A glutamate near the C-terminus of the target, 60S ribosomal protein L22 from the TACK group, stood out in the binding site: it sat at the end of a strand, just before an acid-rich tail, and accepted hydrogen bonds from the CDR2 loop of the starting nanobody. All structures and binding outcomes described here came from computation, and none was measured.

Target sequence: MVEMKVDASELKGDLIGKLSDFLKDKTGGEVRTEGKTVVVKGEGEALSKKYVRITVKKFLHKQELTETFKVIGDEEALKIKERKLYEEED

Starting nanobody: QLQLVESGGGLVQAGGSMRLSCAASGTINSYVVGWHRQAPGKQRELVAKILYSRTYYDDSVKGRFTISRDNTKNTVYLQMNSLKVEDTAVYYCAAYRRRNRGLYYWGQGTQVTVSS

Structure prediction before any mutation:
């Protein structure tokens, strides 16, 4: 059983719920929200950091937010982070 | 094409407060939205802008003006407190995509007049 955390603290509340639903739909895993963090559980072969990251990026694209947010992360968690006002830091 | 409509302008006494609204015709999720102002005989100047939560303010309005965003209404607000006569101007809402600063969408403007 693998657990991936997606820190959505920079999203407003309605988007966190939509993200949770989207991840549930696409991963087929158990998805819960802990505060402003969306937690995805699944079997290790079916769930990976790469797959969750790609899926979060698809969500942002569907919401027209790819120019507003980026997905960053380390080996333990992903974060949806608001981009700078200035493009230099893309 | 994104359309922007300003409202909330009018006459106010110095020291007073006023809130401007900028309603967009569609989602503003991918836009930096801001307020510019132009006093008679002056160049149009940037007052404030916002991406999602990240903001910028001109030094002349810091601490007095607050820009905010209501994503459920595709609307951006400018709360103007402690108004001064020099704040008198036509206020314009503007939006541009973060990666295309060369293409701005502009509203028609709303007059703000601050009387002493």
């Amino acid at each position: 059983m693998v657990e991936m955390k997606v820190d959505a603290s920079e999203l407003k509340g309605d988007l966190i719920g939509k993200l949770s639903d989207f991840l549930k739909d696409k991963t087929g895993g158990e998805v819960r929200t802990e505060g402003k963090t969306v937690v995805v559980k699944g079997e290790g072969e079916a769930l990976s950091k790469k797959y969750v990251r790609i899926t979060v990026k698809k969500f942002l694209h569907k919401q027209e937010l790819t120019e507003t947010f980026k997905v960053i992360g380390d080996e333990e968690a992903l974060k949806i982070k608001e981009r700078k006002l200035y493009e230099e830091e893309d | 094409q994104l359309q922007l409509v300003e409202s909330g302008g009018g006459l106010v006494q110095a020291g007073g407060s006023m809130r401007l609204s900028c309603a967009a015709s569609g989602t503003i999720n991918s836009y930096v939205v801001g307020w510019h102002r132009q006093a008679p005989g002056k160049q149009r100047e940037l007052v404030a802008k916002i991406l999602y939560s990240r903001t910028y303010y001109d030094d002349s309005v810091k601490g007095r003006f607050t820009i905010s965003r209501d994503n459920t209404k595709n609307t951006v607000y400018l709360q103007m407190n402690s108004l001064k006569v020099e704040d008198t101007a036509v206020y314009y809402c503007a939006a541009y995509r973060r990666r295309n600063r060369g293409l701005y969408y502009w509203g028609q403007g709303t007059q703000v007049t601050v009387s002493s």

Residues are numbered sequentially along each chain, without an antibody scheme. Besides that glutamate, E82, the site included the target's E64–T68 loop, met mainly by CDR1, and its R83–D90 tail, met mainly by CDR3. Each candidate was made from, and compared with, the best design so far, called the reference.

S53G underperformed the starting design by a wide margin in silico. The CDR2 serine had hydrogen-bonded to target E82 through both backbone and side chain, and the glycine variant could not be placed reliably. Loss of the hydroxyl, a more flexible loop, or both may have been responsible.

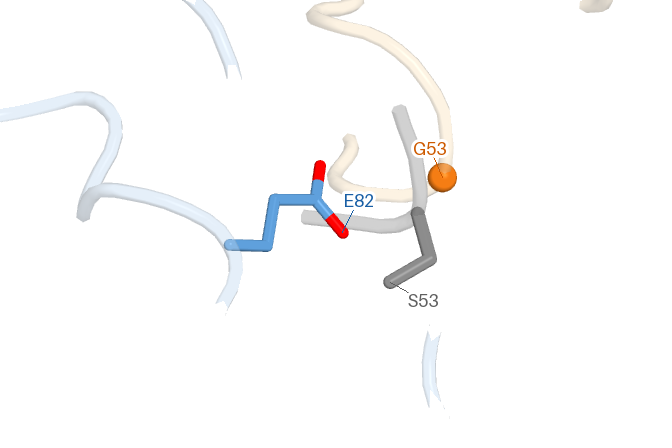
S53G beside target E82, with the old side chain in gray, the new one in orange and the target in blue. In every panel, a dashed line is a polar contact in that particular model; the text goes by what most predictions agree on, which may be fewer bonds.

R54L also underperformed heavily. This CDR2 arginine had lain against target E82 and K84 and hydrogen-bonded to the backbone of E82 and R83, despite the like charge of target K81 nearby. Leucine gave no dependable complex, suggesting that the polar contacts were worth more than relief from repulsion.

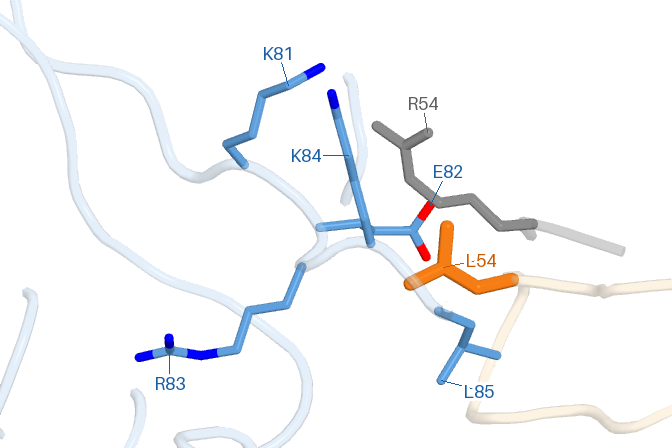
R54L and the target stretch from K81 to L85.

With T55S, the design performed on a par with the reference, which was kept. Either side chain at this CDR2 position only grazed target L85, so the threonine methyl group appeared to matter little.

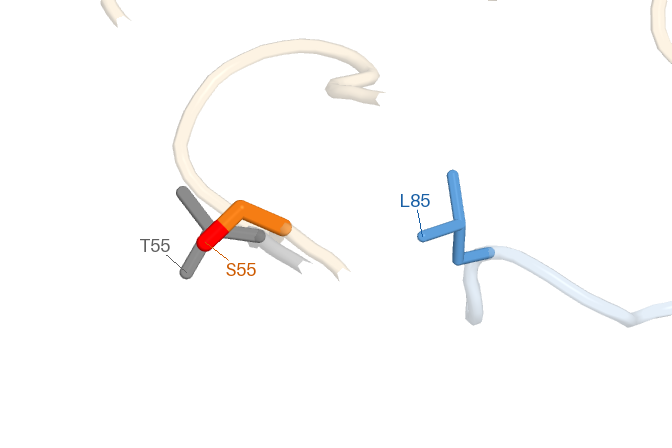
T55S next to target L85.

R54N underperformed in silico, though by less than the leucine had. No trustworthy pose emerged to show what became of the arginine's bonds to target E82 and R83. Asparagine can still donate hydrogen bonds, which may have softened the loss, but it lacks arginine's reach and charge.

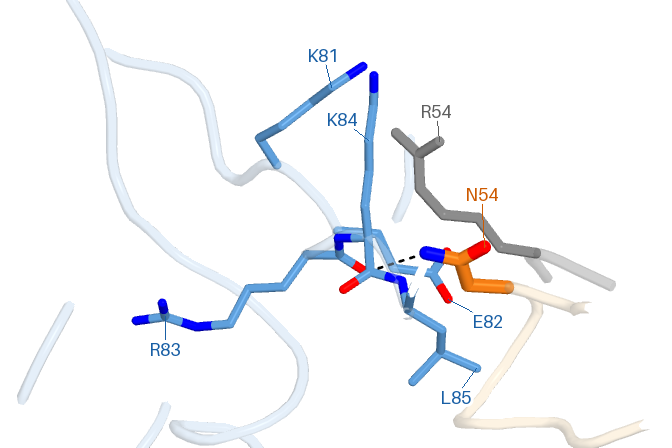
R54N with target K81, E82, R83, K84 and L85.

The CDR3 mutation N100H left predicted performance essentially unchanged and was not retained. Neither asparagine nor histidine made lasting contact with the target.

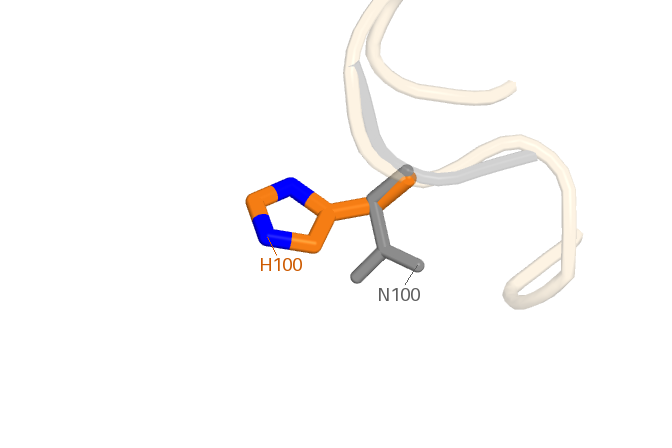
N100H, with no target residue near enough to be drawn.

T27S, in CDR1, roughly matched the reference and did not replace it. Serine, like threonine, only brushed target E64, so one marginal contact was exchanged for another.

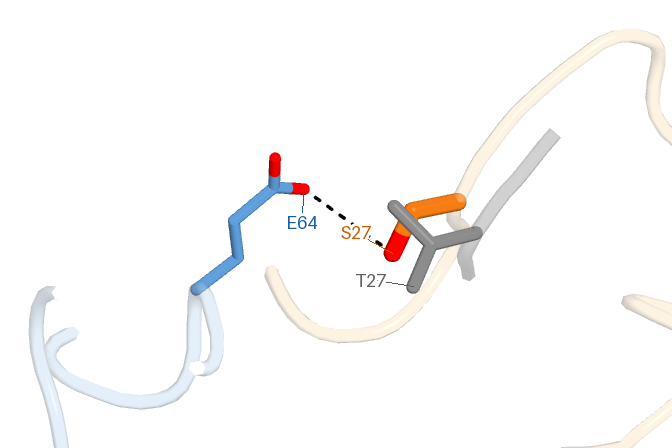
T27S near target E64.

The V32F candidate greatly underperformed in silico. The CDR1 valine had rested against target L85, whereas phenylalanine yielded no credible pose. Since both are hydrophobic, the likely difficulty was the size of the ring.

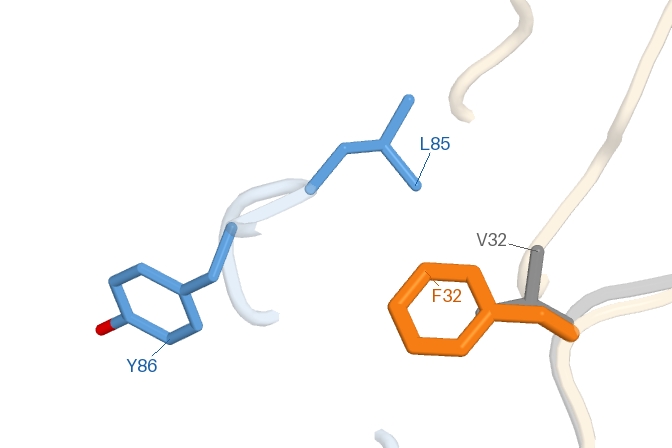
V32F with target L85 and Y86.

Y52E underperformed severely as well. The CDR2 tyrosine had nestled among target L11, K12, T68, F69 and E82 and hydrogen-bonded to the K12 backbone, while its own backbone bonded to E82. The glutamate variant had no reliable placement. It probably suffered both from losing the ring and from putting a negative charge in a partly nonpolar pocket beside E82.

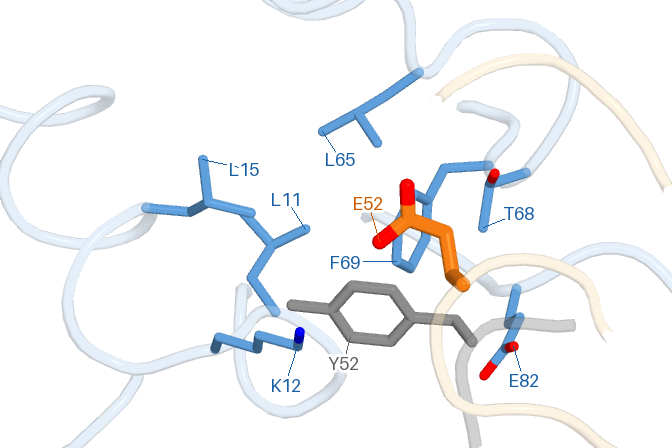
Y52E among target L11, K12, L15, L65, T68, F69 and E82.

Y104R outperformed the starting design in silico and became the reference. The CDR3 tyrosine had made no persistent contact, and the arginine just reached target E89. Elsewhere, binder K49 gained contact with target L85 and a hydrogen bond to the Y86 backbone, and binder Y56 met target E87. In exchange, binder R98 lost its bond to the target Y86 backbone and binder R99 its salt bridge with target E67. The added positive charge may have helped the acidic tail settle against the nanobody.

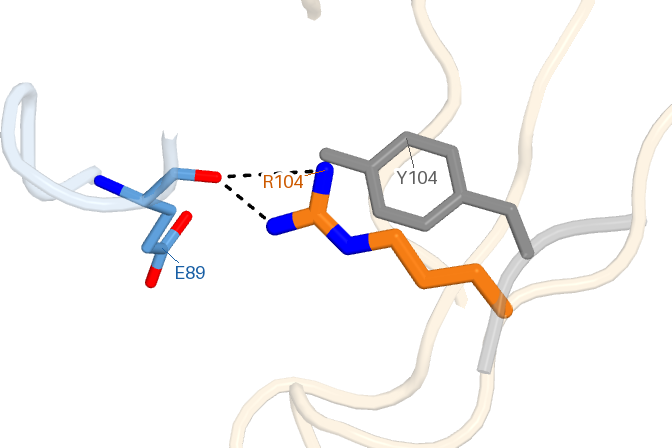
Y104R and target E89.

On this background, Y96R underperformed by a large margin. The CDR3 tyrosine had lain against target E89, and with arginine the complex could not be modelled with confidence. Positive charge near the tail was thus not enough in itself, and the ring may have supported either the tail or CDR3.

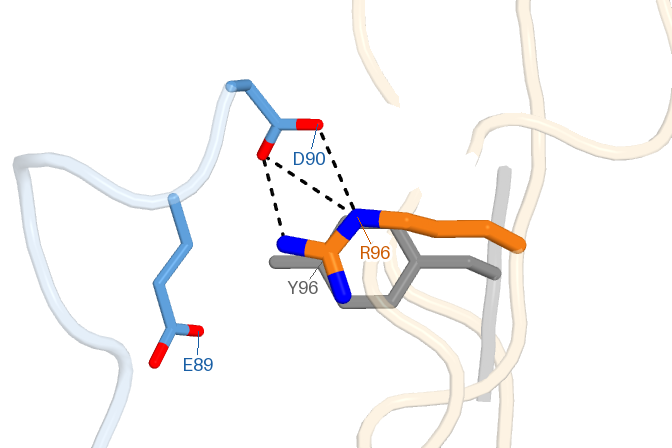
Y96R near target E89 and D90.

R101W underperformed the reference in silico. At this CDR3 position, a salt bridge with target E88 gave way to contact between tryptophan and target E89. Binder L46 and K49 picked up target D90, but binder R54 lost its contact with target L85, and binder R97 with target E67. Removing the charge pair seemed to shift the tail into a less favorable arrangement.

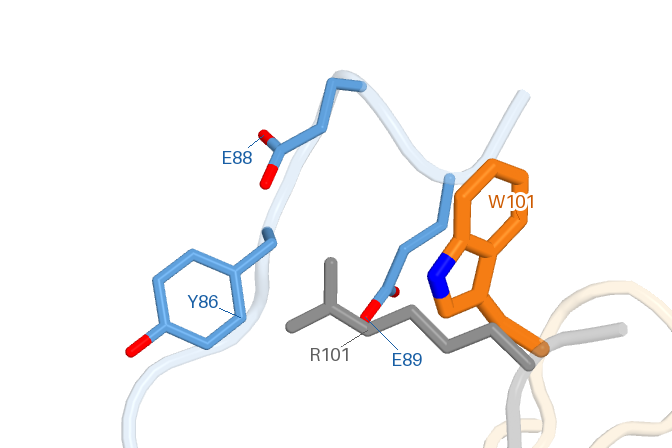
R101W with target Y86, E88 and E89.

The S30N candidate outperformed the reference in silico and was carried forward, with Y104R still in place. The CDR1 serine had only skimmed target E64, E67 and T68. Asparagine hydrogen-bonded to the backbone of target E64, T66, E67 and T68 and to the T68 side chain, while fitting against E64, L65 and E67. Its longer side chain, ending in an amide that both donates and accepts, plausibly suited the loop's exposed peptide groups. Binder R97 also gained a salt bridge with target E67, although binder R54 lost its bond to the target E82 backbone.

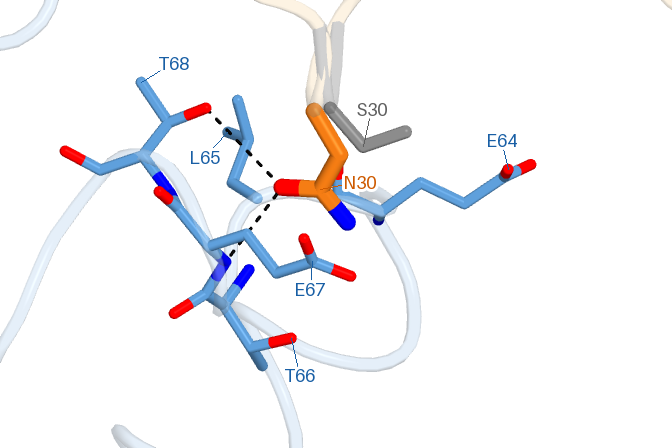
S30N at the target loop from E64 to T68.

L51R underperformed this new reference. The CDR2 leucine had touched both target T68 and R83, whereas arginine left T68 and hydrogen-bonded to the backbone of R83 and K84. Binder Y52 and R98 lost their backbone bonds to target E82 and E67, respectively. The added bonds apparently did not repay the disturbance to a compact contact spanning loop and tail.

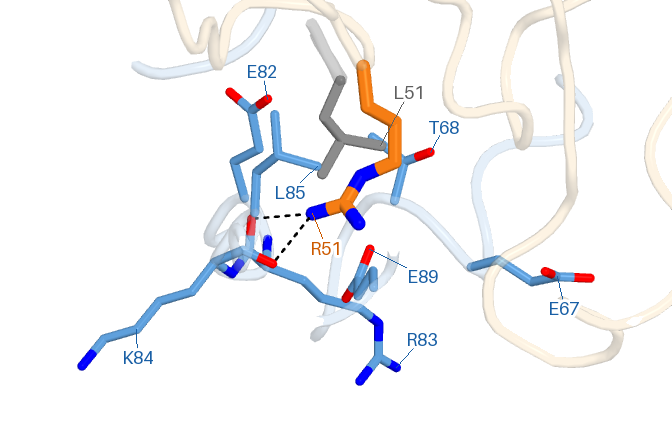
L51R with surrounding target residues, including T68, E82, R83 and K84.

Together, T55I+Y96N+R98H underperformed in silico. Binder positions 55 and 96 remained at the fringes of target L85 and E89. In CDR3, H98 kept the arginine's hydrogen bonds and added contact with target E67 and L85, while binder N30 lost its close fit against target E64, and binder L51 against target R83. These mixed changes did not clearly explain the result, and no single mutation could be blamed.

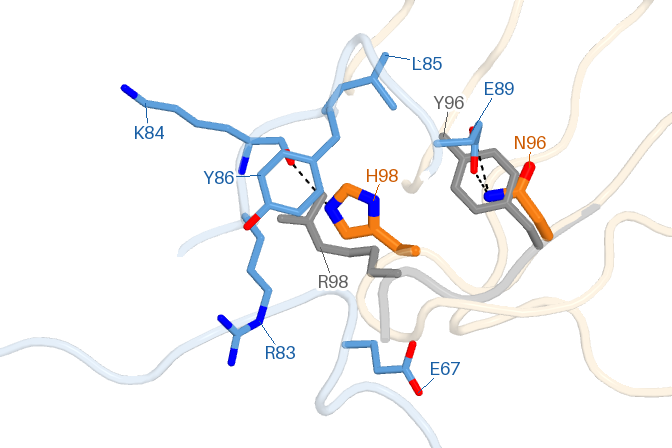
R98H and Y96N with target E67, R83 to Y86, and E89.

For N30Y, the outcome was a large underperformance. Tyrosine kept only a contact with target E64, and the asparagine's whole hydrogen-bond network with the loop disappeared. Taken with the serine result, this suggested a site where serine was too short and an aromatic ring too bulky.

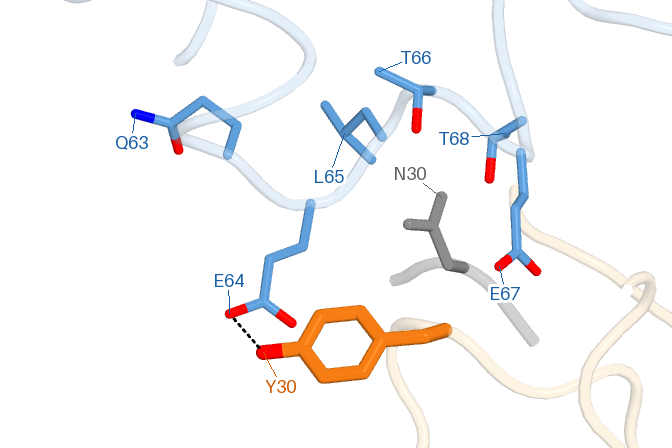
N30Y beside target residues Q63 to T68.

The combination T27I+R99S+G102K outperformed the reference in silico and took its place. In CDR1, isoleucine settled against target E64, which threonine had hardly reached. In CDR3, S99 kept the backbone hydrogen bond to target E67 and added one from its hydroxyl, while removing a positive charge from beside target R83. K102 came lightly against target D90, where glycine had had no stable contact. Binder K49 also gained a salt bridge with target E89, and binder R54 recovered its bond to the target E82 backbone. Each mutation was chemically plausible, but their contributions could not be separated.

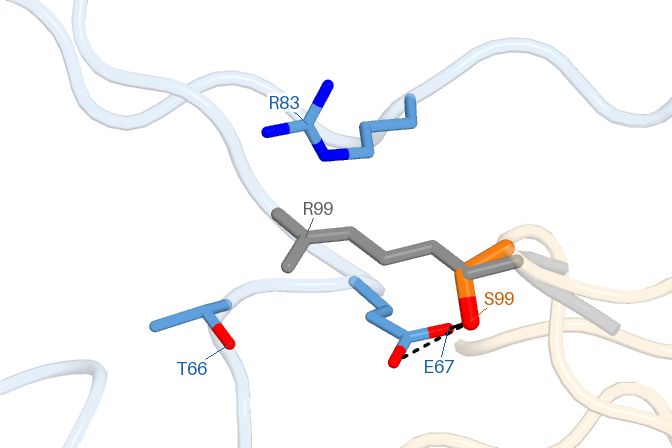
R99S with target T66, E67 and R83.

Made on this reference, R54N again underperformed in silico. Asparagine retained the backbone bond to target E82 and a bond to the R83 backbone. It lost the arginine's bond to the E82 backbone and its contacts with target K84 and L85, and the salt bridge from binder K49 to target E89 also went. This supported the inference that side-chain length mattered here.

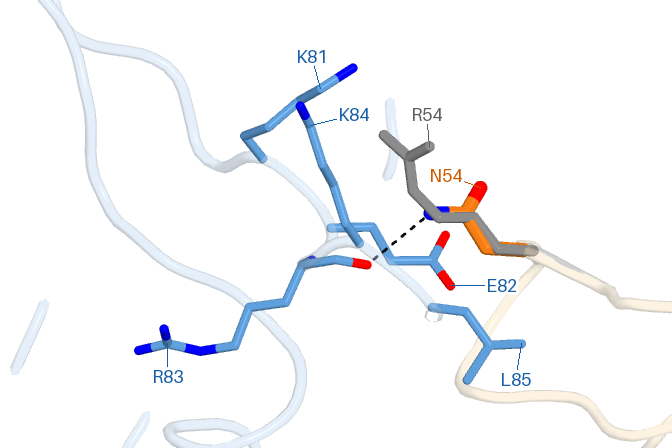
R54N alongside target residues K81 to L85.

I27T+N29L+L51D underperformed drastically. In the reference, binder I27 had rested on target E64, binder N29 had hydrogen-bonded to the target Q63 backbone, and binder L51 had fitted against target T68, E82 and R83. The candidate gave no reliable structure. Losing the amide or placing an aspartate near E82 could each have been costly, but neither was tested alone.

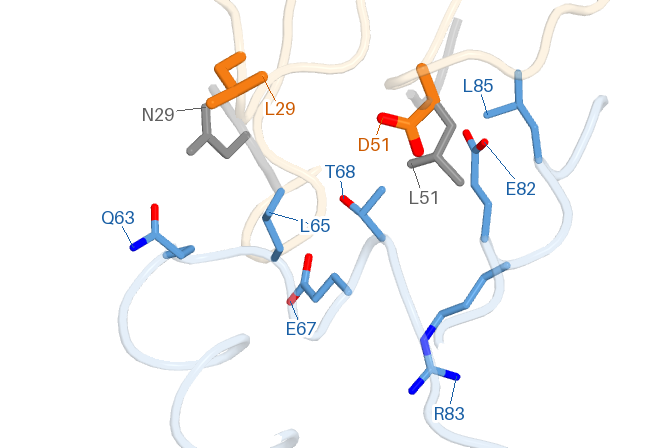
L51D and N29L with nearby target residues, including Q63, L65, T68, E82 and R83.

Y56F was about level with the reference in silico and was not adopted. Both rings at this CDR2 position lay against target E87, so the hydroxyl appeared dispensable.

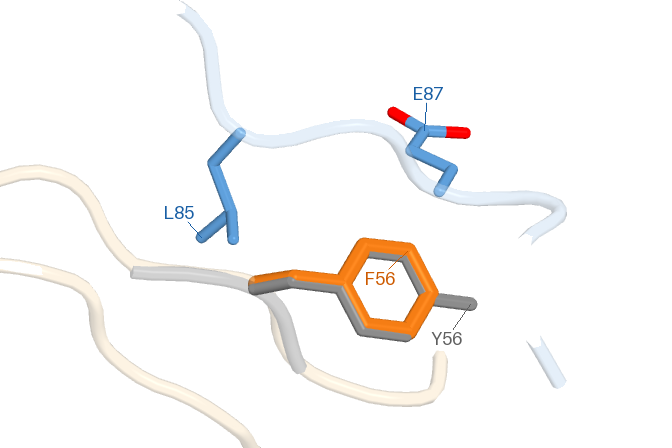
Y56F with target L85 and E87.

The best design overall carried T27I+S30N+R99S+G102K+Y104R. It far outperformed the starting nanobody in silico, and its interface was predicted with confidence.

Final sequence: QLQLVESGGGLVQAGGSMRLSCAASGIINNYVVGWHRQAPGKQRELVAKILYSRTYYDDSVKGRFTISRDNTKNTVYLQMNSLKVEDTAVYYCAAYRRSNRKLRYWGQGTQVTVSS

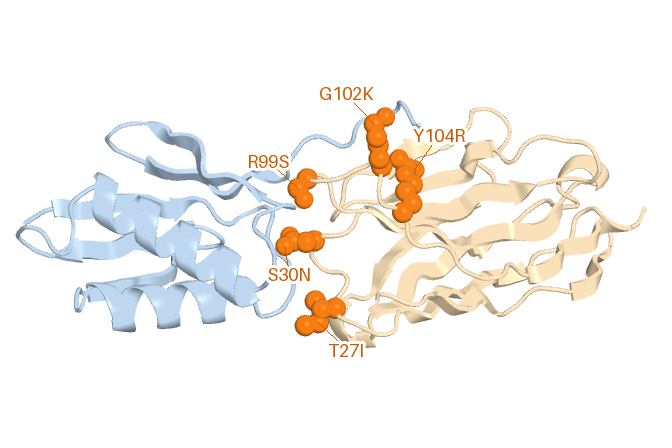
The whole final complex, with the target in pale blue, the binder in pale orange and side chains that differ from the start as orange spheres.

The predictions favored a binder anchored by CDR2 around target E82. That anchor was best served by a compact hydrophobic residue at binder position 51, a tyrosine at 52 for the pocket formed by target K12, T68 and F69, a small hydroxyl side chain at 53 and a long, hydrogen-bonding arginine at 54. Along the target's Q63–T68 segment, they favored asparagine at binder position 30, alongside the existing N29, to engage the backbone. Binder I27, S99 and K102 were supported only as a group. For the target's tail, they favored a small hydrophobic residue at binder position 32 against L85, and positive charge from binder K49 and R104, both of which formed salt bridges with target E89 in the final model.

The predictions disfavored aromatic bulk at binder positions 30, 32 and 101, an acid at 52, glycine at 53 and shorter side chains at 54. Although the site was acidic, arginine at binder position 51 or 96 also underperformed, so added positive charge appeared most useful at the edge of the interface, where it displaced no well-fitted side chain.